Side-chain choices in a minibinder for acyl-ACP thioesterase

The target is acyl-ACP thioesterase from Pyramidobacter.

Target sequence: MALMFTKKFAVPQSEVTPCRALKPFHLLNMLQDAADGAVDAMNPPPDYWRCGCAWMLHQYSIRLDRPLMSGDAGAINTGHMPLRDLYSVRRFRLLDGRGKQTGLADSMWIFVDLASRRPVRLSRRLPEVFMEKAEETPFEPVFVAPKRLERADRSVRLHVRLGELDANGHVNNAYYLSWAAEAVPREVYMSCGLVEADILYKHEAVYGMDLTVTTQQDGLDFRHEIRSDGGELIAQFSTRWAEVGSARP

Starting binder sequence: FADGLGPNPIQSLKDFLQELYDDYLADGSPSAREDYIKDVKVMVKIFKQAHDEKYSDEEFADALKEFLKDV

Predicted starting complex, target first:
Amino acid sequence: MALMFTKKFAVPQSEVTPCRALKPFHLLNMLQDAADGAVDAMNPPPDYWRCGCAWMLHQYSIRLDRPLMSGDAGAINTGHMPLRDLYSVRRFRLLDGRGKQTGLADSMWIFVDLASRRPVRLSRRLPEVFMEKAEETPFEPVFVAPKRLERADRSVRLHVRLGELDANGHVNNAYYLSWAAEAVPREVYMSCGLVEADILYKHEAVYGMDLTVTTQQDGLDFRHEIRSDGGELIAQFSTRWAEVGSARP
Amino acid sequence: FADGLGPNPIQSLKDFLQELYDDYLADGSPSAREDYIKDVKVMVKIFKQAHDEKYSDEEFADALKEFLKDV
Repeated sequence: MALMFTKKFAVPQSEVTPCRALKPFHLLNMLQDAADGAVDAMNPPPDYWRCGCAWMLHQYSIRLDRPLMSGDAGAINTGHMPLRDLYSVRRFRLLDGRGKQTGLADSMWIFVDLASRRPVRLSRRLPEVFMEKAEETPFEPVFVAPKRLERADRSVRLHVRLGELDANGHVNNAYYLSWAAEAVPREVYMSCGLVEADILYKHEAVYGMDLTVTTQQDGLDFRHEIRSDGGELIAQFSTRWAEVGSARP
Repeated sequence: FADGLGPNPIQSLKDFLQELYDDYLADGSPSAREDYIKDVKVMVKIFKQAHDEKYSDEEFADALKEFLKDV
């Protein structure tokens, strides 16, 4: 039985921006933690990771009805769909404290042989438990490709730091969106929270890289690119931000 | 990320599409042709999204055309 996994969440004060909206890093990391819990709940063979392959993150699309705010609590319901033995889509449904869906995210992953650097069929390398589909139907992924920059309105330089590495020595994928957010104008960051993100991951950032984040702003809609000093496109983003409360006259 | 596909992503794509084609030829099911066409188009789209700065639309279109020419 391919199962949806549910993990409770809360938005603590330590994870929010000055306007009390959940930080982009913590949004993505919360989804990743739920995904890790879902994999653990499948009880896979203890050495399944020794297949000589790795998951390559390709894309995220995230939609929230409103920014997640300090004090919010609910649940994340997540499952995966190994689509046509080619790639996997993991869906996340964000639920409020009453069980109402308030957000949806899809992530796309391709399985790659590390020696040949080629995609591989999932069924040839993964335990059968990973080939079971989530019970959610109908399942149509909600992916939207980010739009390319047509102009550069702001740029910010960043340096990839030790604190951004995960337990495997790679940059935690949740940081890419937080880097993208650094080139959002301060006044937007101080009064708005993220509600939409569409992300393409193109080139892994590594410790010690210098990066340039460039944005195009159209109201509260942004396009972002992250580039290395060598000109490699690291990731592309489209984001939408929403005010976190009415300004009172 | 897409850079995990090595220095020649077009060749990595073609190698994988060849595997799909070989499986298609071995598959006698009624849906084999339609499934193969869908799979090729999806994989070309994914690789194009990942590598569009390095390779032209024409290079990806040529890969797609190559693997659908006899279908």

Every structure below, and the effect of every substitution, comes from computational prediction rather than measurement.

Problem: The starting binder is the first parent sequence. How does it respond to Gly4Thr/Gln49Phe, in its N-terminal loop and second helix?

Solution: The mutant is predicted to bind worse and is set aside. Thr4 adds packing on target Val112 and a backbone hydrogen bond to target Arg117. Phe49 lies against target Ala145 and Leu200, but cannot make the glutamine's hydrogen bond to target His58. That loss may outweigh the gains, although either substitution could be responsible.

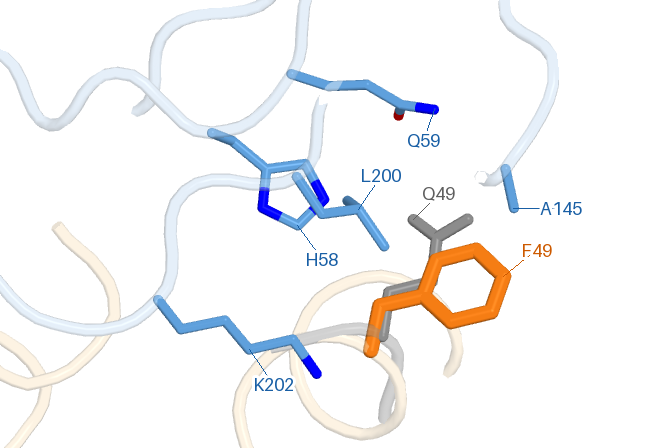
Gln49Phe near target His58, Ala145 and Leu200, with the old side chain gray, the new one orange and target residues blue. Dashes in these pictures mark polar contacts in a single prediction; a bond that most other predictions lack is treated as absent in the text.

Problem: What happens with two polar residues at the same binder positions, Gly4Gln/Gln49His?

Solution: The calculation disfavors this pair too. Gln4 makes a backbone hydrogen bond to target Arg117, but His49 misses the bond to target His58, and binder Glu53 loses its salt bridge to target Arg148. A polar side chain needs suitable reach and orientation to reproduce a hydrogen bond.

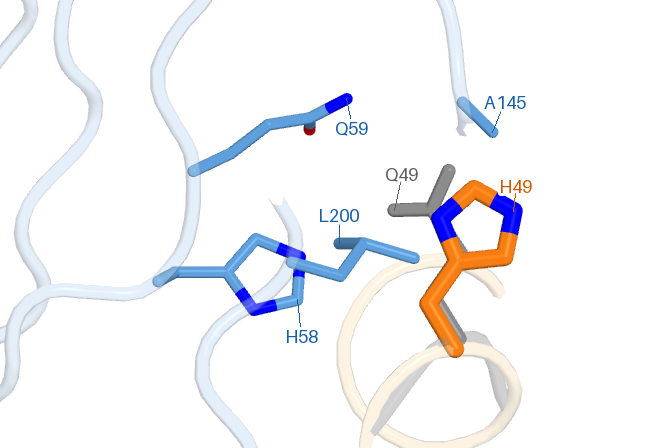
Gln49His with target His58, Gln59, Ala145 and Leu200.

Problem: How does Ser12Val/Asp39Trp fare, with substitutions in the binder's first and second helices?

Solution: It is predicted to be deleterious. Val12 gains contact with target Arg118. Trp39 still rests on target Arg84 and Leu86, but the aspartate's salt bridge to Arg84 is gone, suggesting that bulk is a poor replacement for negative charge here.

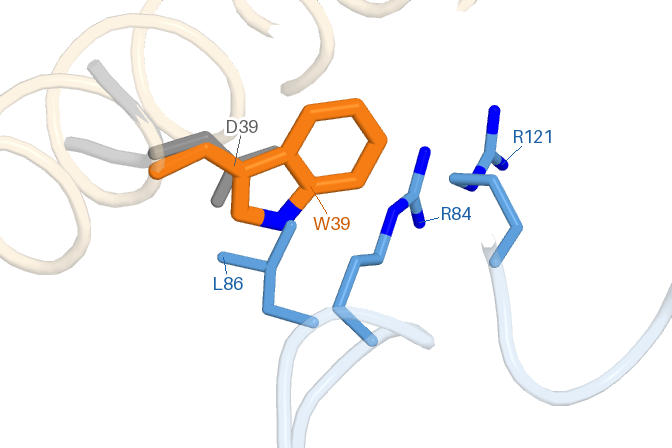
Asp39Trp beside target Arg84, Leu86 and Arg121.

Problem: Val42Ile adds one carbon to a side chain in the binder's second helix. What is its effect?

Solution: The mutant is predicted to bind better and becomes the parent sequence. Valine reaches target Tyr87, whereas isoleucine spans both Leu86 and Tyr87. This substitution comes alone, so the gain is its own, probably through fuller coverage of that hydrophobic patch.

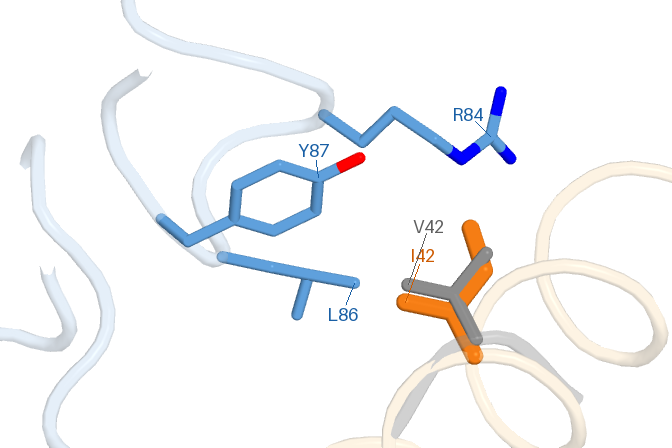
Val42Ile with target Arg84, Leu86 and Tyr87.

Problem: What follows from Leu5Tyr/Lys38Ile, in the binder's N-terminal loop and second helix?

Solution: The pair is computed to be favorable and is carried forward. Tyr5 keeps the leucine's contacts with target Met56 and Pro119 and also reaches Val112. Ile38 lies against target Arg84 as the lysine did, without bringing a positive charge close to it. Broader packing and relief of repulsion may both help, even though binder Asp15 loses its salt bridge to target Arg118.

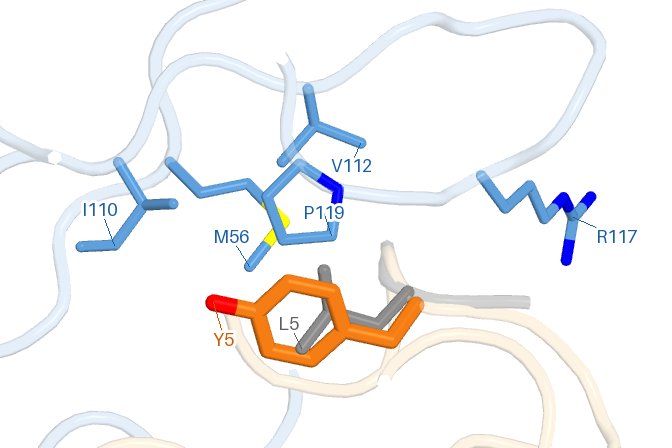
Leu5Tyr among target Met56, Ile110, Val112 and Pro119.

Problem: Phe1Met/Ile38Glu alters the binder's first residue and places an acid in its second helix. How does it compare?

Solution: The change is predicted to be neutral, and the parent sequence stays. Met1 trades the ring's packing, including that on target Leu57, Tyr176 and Tyr201, for a backbone hydrogen bond to target His170. Glu38 touches target Arg84 without forming a salt bridge. The terminal contacts may be worth little, or the two effects may cancel.

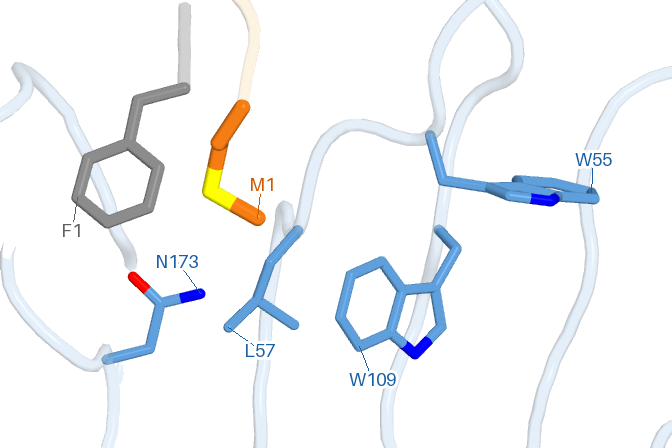
Phe1Met near target Trp55, Leu57 and Asn173, with the old binder laid onto the new pose.

Problem: What does Glu19Val/Ala50Thr do, removing a charge from the binder's first helix and adding a hydroxyl to its second?

Solution: It is predicted to be advantageous, giving a new parent sequence. Where alanine made little contact, Thr50 hydrogen-bonds to target His58 and leans on target Lys202. Val19 gives up salt bridges to target Arg118 and Arg124. Such bridges can contribute little when exposed to water, so the threonine's contacts may more than compensate, but the credit cannot be divided.

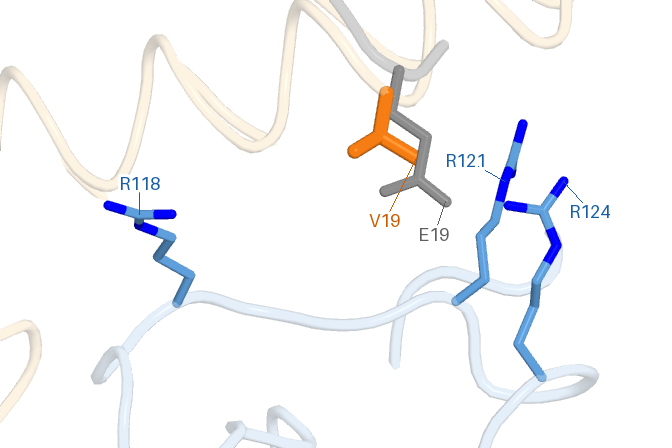
Glu19Val with target Arg118, Arg121 and Arg124.

Problem: Gly6Tyr/Ser12Phe puts aromatic rings in the binder's N-terminal loop and first helix. What is the result?

Solution: The calculation strongly disfavors it. Both original residues only graze the target. Phe12 now meets target Met56 and Ile110, Tyr6 finds no lasting partner, and the binder shifts, separating its Tyr5 from target Pro119 and its Phe16 from target Val120. The original pose may be unable to accommodate one or both rings.

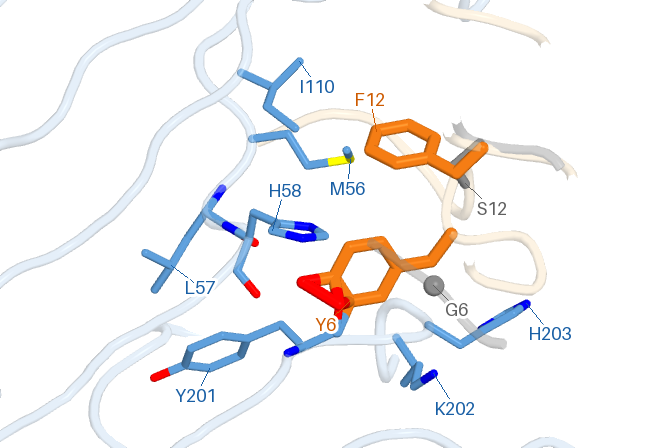
Gly6Tyr/Ser12Phe with target Met56, His58 and Ile110, the old binder overlaid on the new pose.

Problem: How does the binder fare with Phe1Met/Tyr5Leu, which replaces both rings in its N-terminal loop?

Solution: This mutant is predicted to bind worse. Met1 moves from target Met56 to Val112 and Arg117, while Leu5 keeps most of the tyrosine's contacts but misses target Ile110. Since Phe1Met was part of a neutral pair earlier, losing the tyrosine is the likelier cause.

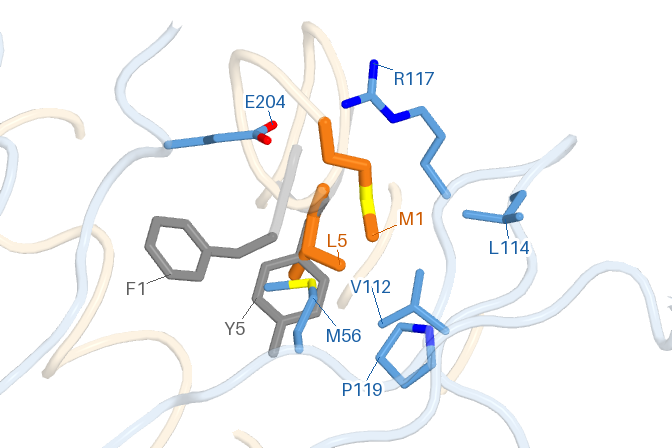
Phe1Met/Tyr5Leu near target Met56, Val112, Arg117 and Pro119, with the old binder superposed on the new pose.

Problem: What comes of Ser12Gln/Val19Glu, both in the binder's first helix?

Solution: The pair is computed to be unfavorable. Gln12 hydrogen-bonds to the backbone of target Ser116, and Glu19 recovers its salt bridges to target Arg118 and Arg124, while binder Leu20 loses touch with target Arg121. The contacts do not readily explain the outcome, though new polar interactions may fail to repay the cost of displacing water.

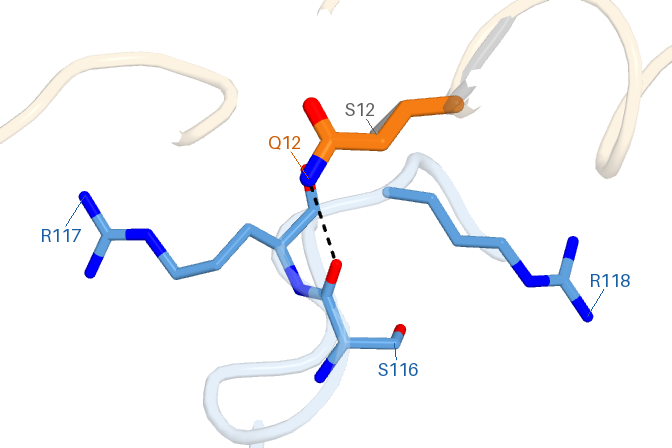
Ser12Gln beside target Ser116, Arg117 and Arg118.

Problem: Ser12Ala/Thr50Ser trims a hydroxyl from the binder's first helix and a methyl from its second. Does that matter?

Solution: The trimming is predicted to be damaging. Ala12, like serine, hardly engages the target. Ser50 preserves the hydrogen bond to target His58 but loses the packing on target Lys202, which suggests that threonine's methyl group contributes alongside its hydroxyl.

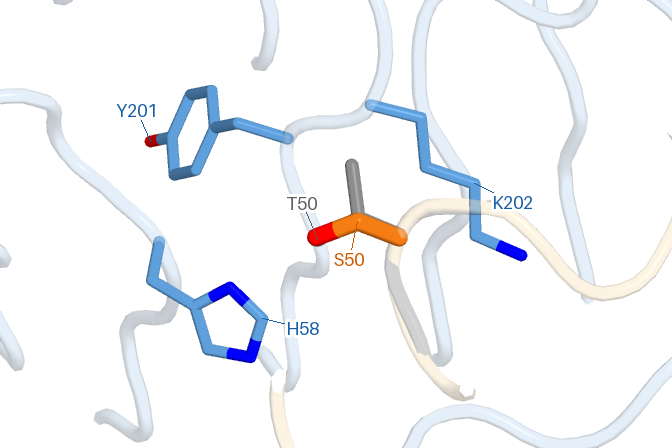
Thr50Ser with target His58, Tyr201 and Lys202.

Problem: What is the effect of Ala2Gly/Leu25Glu, in the binder's N-terminal loop and first helix?

Solution: It is predicted to be tolerated, with no clear gain, so the parent sequence is retained. Gly2 loses a backbone hydrogen bond to target Glu204, apparently at little cost. Binder position 25 has no persistent target contact with either side chain.

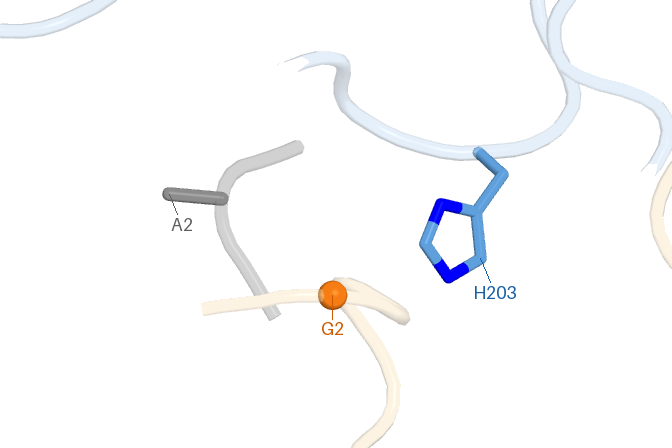
Ala2Gly near target His203, with the old binder laid onto the new pose.

Problem: How does Phe1Asn/Asp23Trp fare, removing a ring from the binder's terminus and adding one to its first helix?

Solution: The mutant is predicted to bind far worse. Asn1 contacts target Glu204 in place of Met56. Trp23 gives up salt bridges to target Arg121 and Arg124 and settles on the patch around target Leu86 and Pro119. The binder moves, pulling its Tyr5 off target Val112 and Pro119. The aspartate may help hold the original alignment.

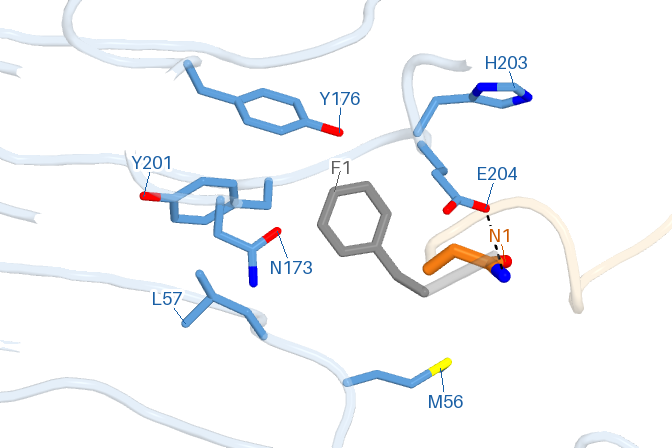
Phe1Asn with target Met56, Leu57, Tyr201 and Glu204.

Problem: What happens with Phe16Asn/Asp35Val, in the binder's first and second helices?

Solution: It is computed to be highly unfavorable. Phe16 covers target Leu86, Pro119 and Val120, whereas Asn16 offers only a hydrogen bond to target Arg118. Val35 forfeits the salt bridge and backbone hydrogen bond to target Arg84. A hydrophobic anchor and a charged one disappear together, and either loss could be costly.

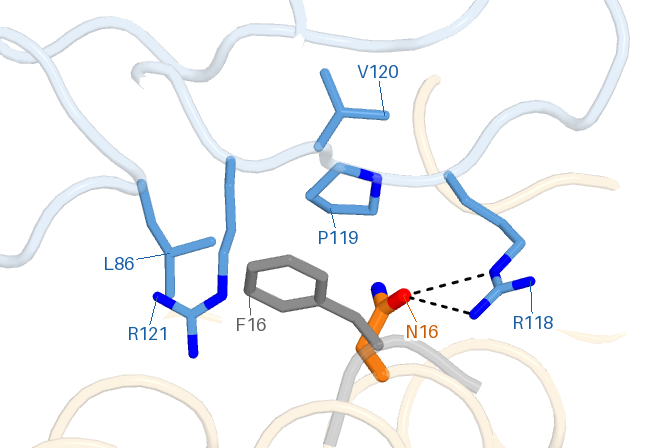
Phe16Asn among target Leu86, Arg118, Pro119 and Val120.

Problem: Phe16Trp keeps that first-helix position aromatic but enlarges it. How does the binder respond?

Solution: This single substitution is predicted to be strongly deleterious. Trp16 retains target Pro119 but loses Leu86 and Val120, and binder Ile42 also comes away from target Leu86. The site appears to depend on the size and shape of a phenyl ring.

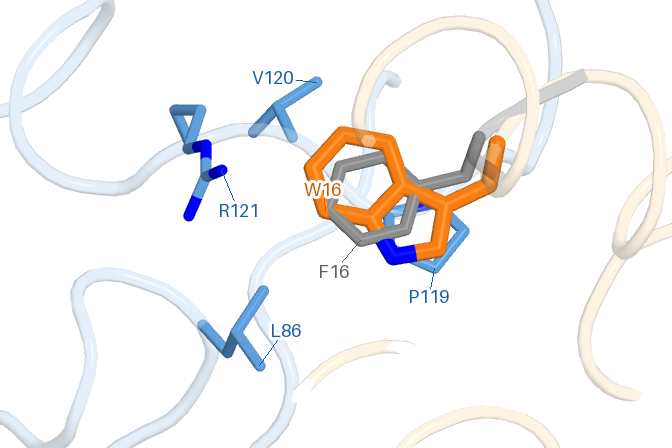
Phe16Trp with target Leu86, Pro119, Val120 and Arg121.

Problem: What does Phe16Gln/Ile46Asn do, placing amides in the binder's first and second helices?

Solution: It is heavily disfavored by the calculation. In the parent sequence, Phe16 covers the patch around target Leu86, and Ile46 sits on target His58, Met108 and Ile110. The mutant cannot be placed reliably, so its contacts are unknown. Polar amides are presumably poor partners for these largely nonpolar surfaces.

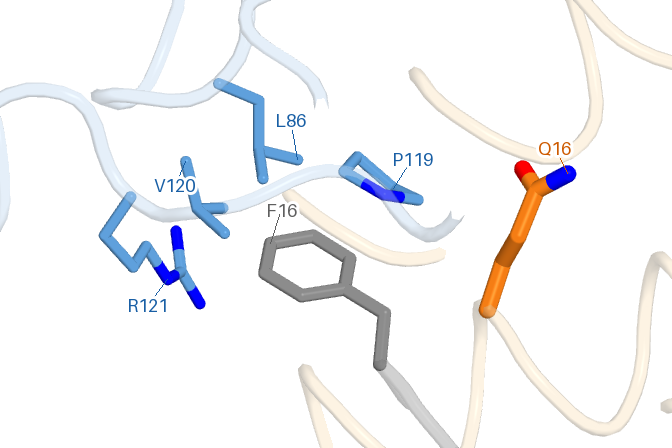
Phe16Gln with target Leu86, Pro119 and Val120.

Problem: How does Ile38Leu/Glu53Tyr, entirely within the binder's second helix, compare with the parent sequence?

Solution: The pair is predicted to be neutral and is not kept. Leu38 rests on target Arg84 as isoleucine does. Tyr53 loses salt bridges to target Arg148 and Arg227, but stays on Leu233, adds contact with Lys202 and hydrogen-bonds to Glu232. The exchange seems roughly even.

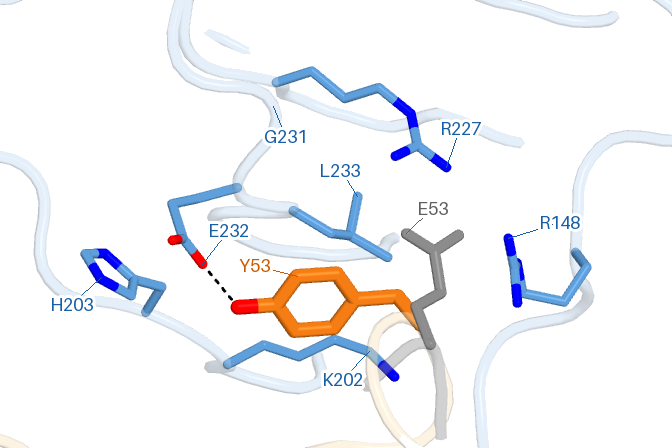
Glu53Tyr near target Arg148, Lys202, Arg227, Glu232 and Leu233.

Problem: What results from Tyr5Leu/Val44Thr, in the binder's N-terminal loop and second helix?

Solution: Much worse binding is predicted. Leu5 holds only target Met56, losing Ile110, Val112 and Pro119. Neither residue at binder position 44 consistently touches the target. The drop exceeds that of the earlier mutant containing Tyr5Leu, so threonine may disturb the binder's own packing, though the contacts do not establish this.

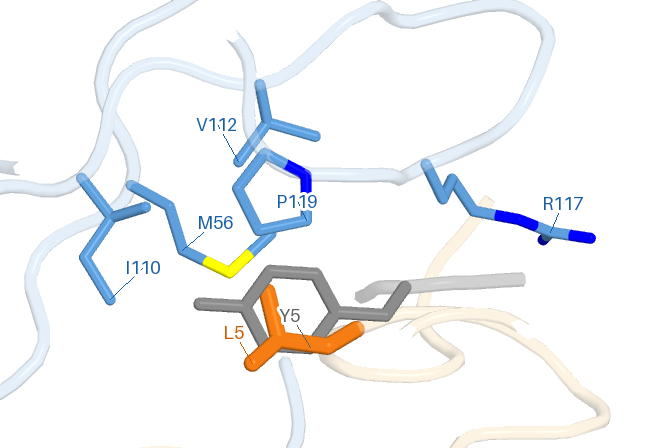
Tyr5Leu among target Met56, Ile110, Val112 and Pro119.

The best design overall carries Leu5Tyr/Glu19Val/Lys38Ile/Val42Ile/Ala50Thr. It is predicted to bind far better than the starting binder, and its interface is modelled with confidence.

Final binder sequence: FADGYGPNPIQSLKDFLQVLYDDYLADGSPSAREDYIIDVKIMVKIFKQTHDEKYSDEEFADALKEFLKDV

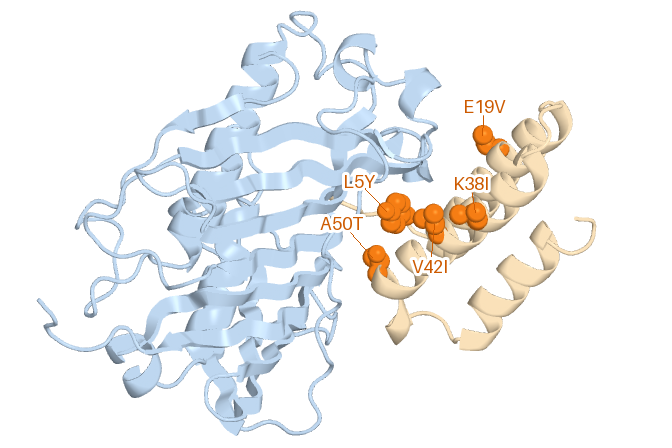
The whole final complex, with the target pale blue, the binder pale orange and side chains that differ from the start as orange spheres.

The predictions favor a binder with a closely fitted hydrophobic center. It has phenylalanine at position 16 for target Leu86, Pro119 and Val120, and isoleucine at 42 for target Leu86 and Tyr87, both supported by single substitutions. Paired substitutions point to tyrosine at 5 for target Met56, Ile110, Val112 and Pro119. Binder Leu20, Met43, Ile46 and Phe47 complete this surface in the model, though none is varied alone.

Around that center, the calculation favors keeping binder Asp23 opposite target Arg121 and Arg124, and binder Asp35 and Asp39 opposite target Arg84, with a residue that is not positively charged at 38. Binder Gln49 and Thr50 supply hydrogen bonds to target His58. Binder Asp52 and Glu53 pair with the basic patch around target Arg148, although position 53 appears more forgiving, and position 19 does not seem to need an acid.

The predictions argue against enlarging binder Phe16 or making it polar, shrinking Tyr5 or Thr50, and exchanging the aspartates at 23, 35 and 39 for hydrophobic residues. Every mutant that replaces binder Gly4, Gly6 or Ser12 is also disfavored, though always alongside another substitution. The favored designs extend existing packing modestly while leaving the binder's pose intact.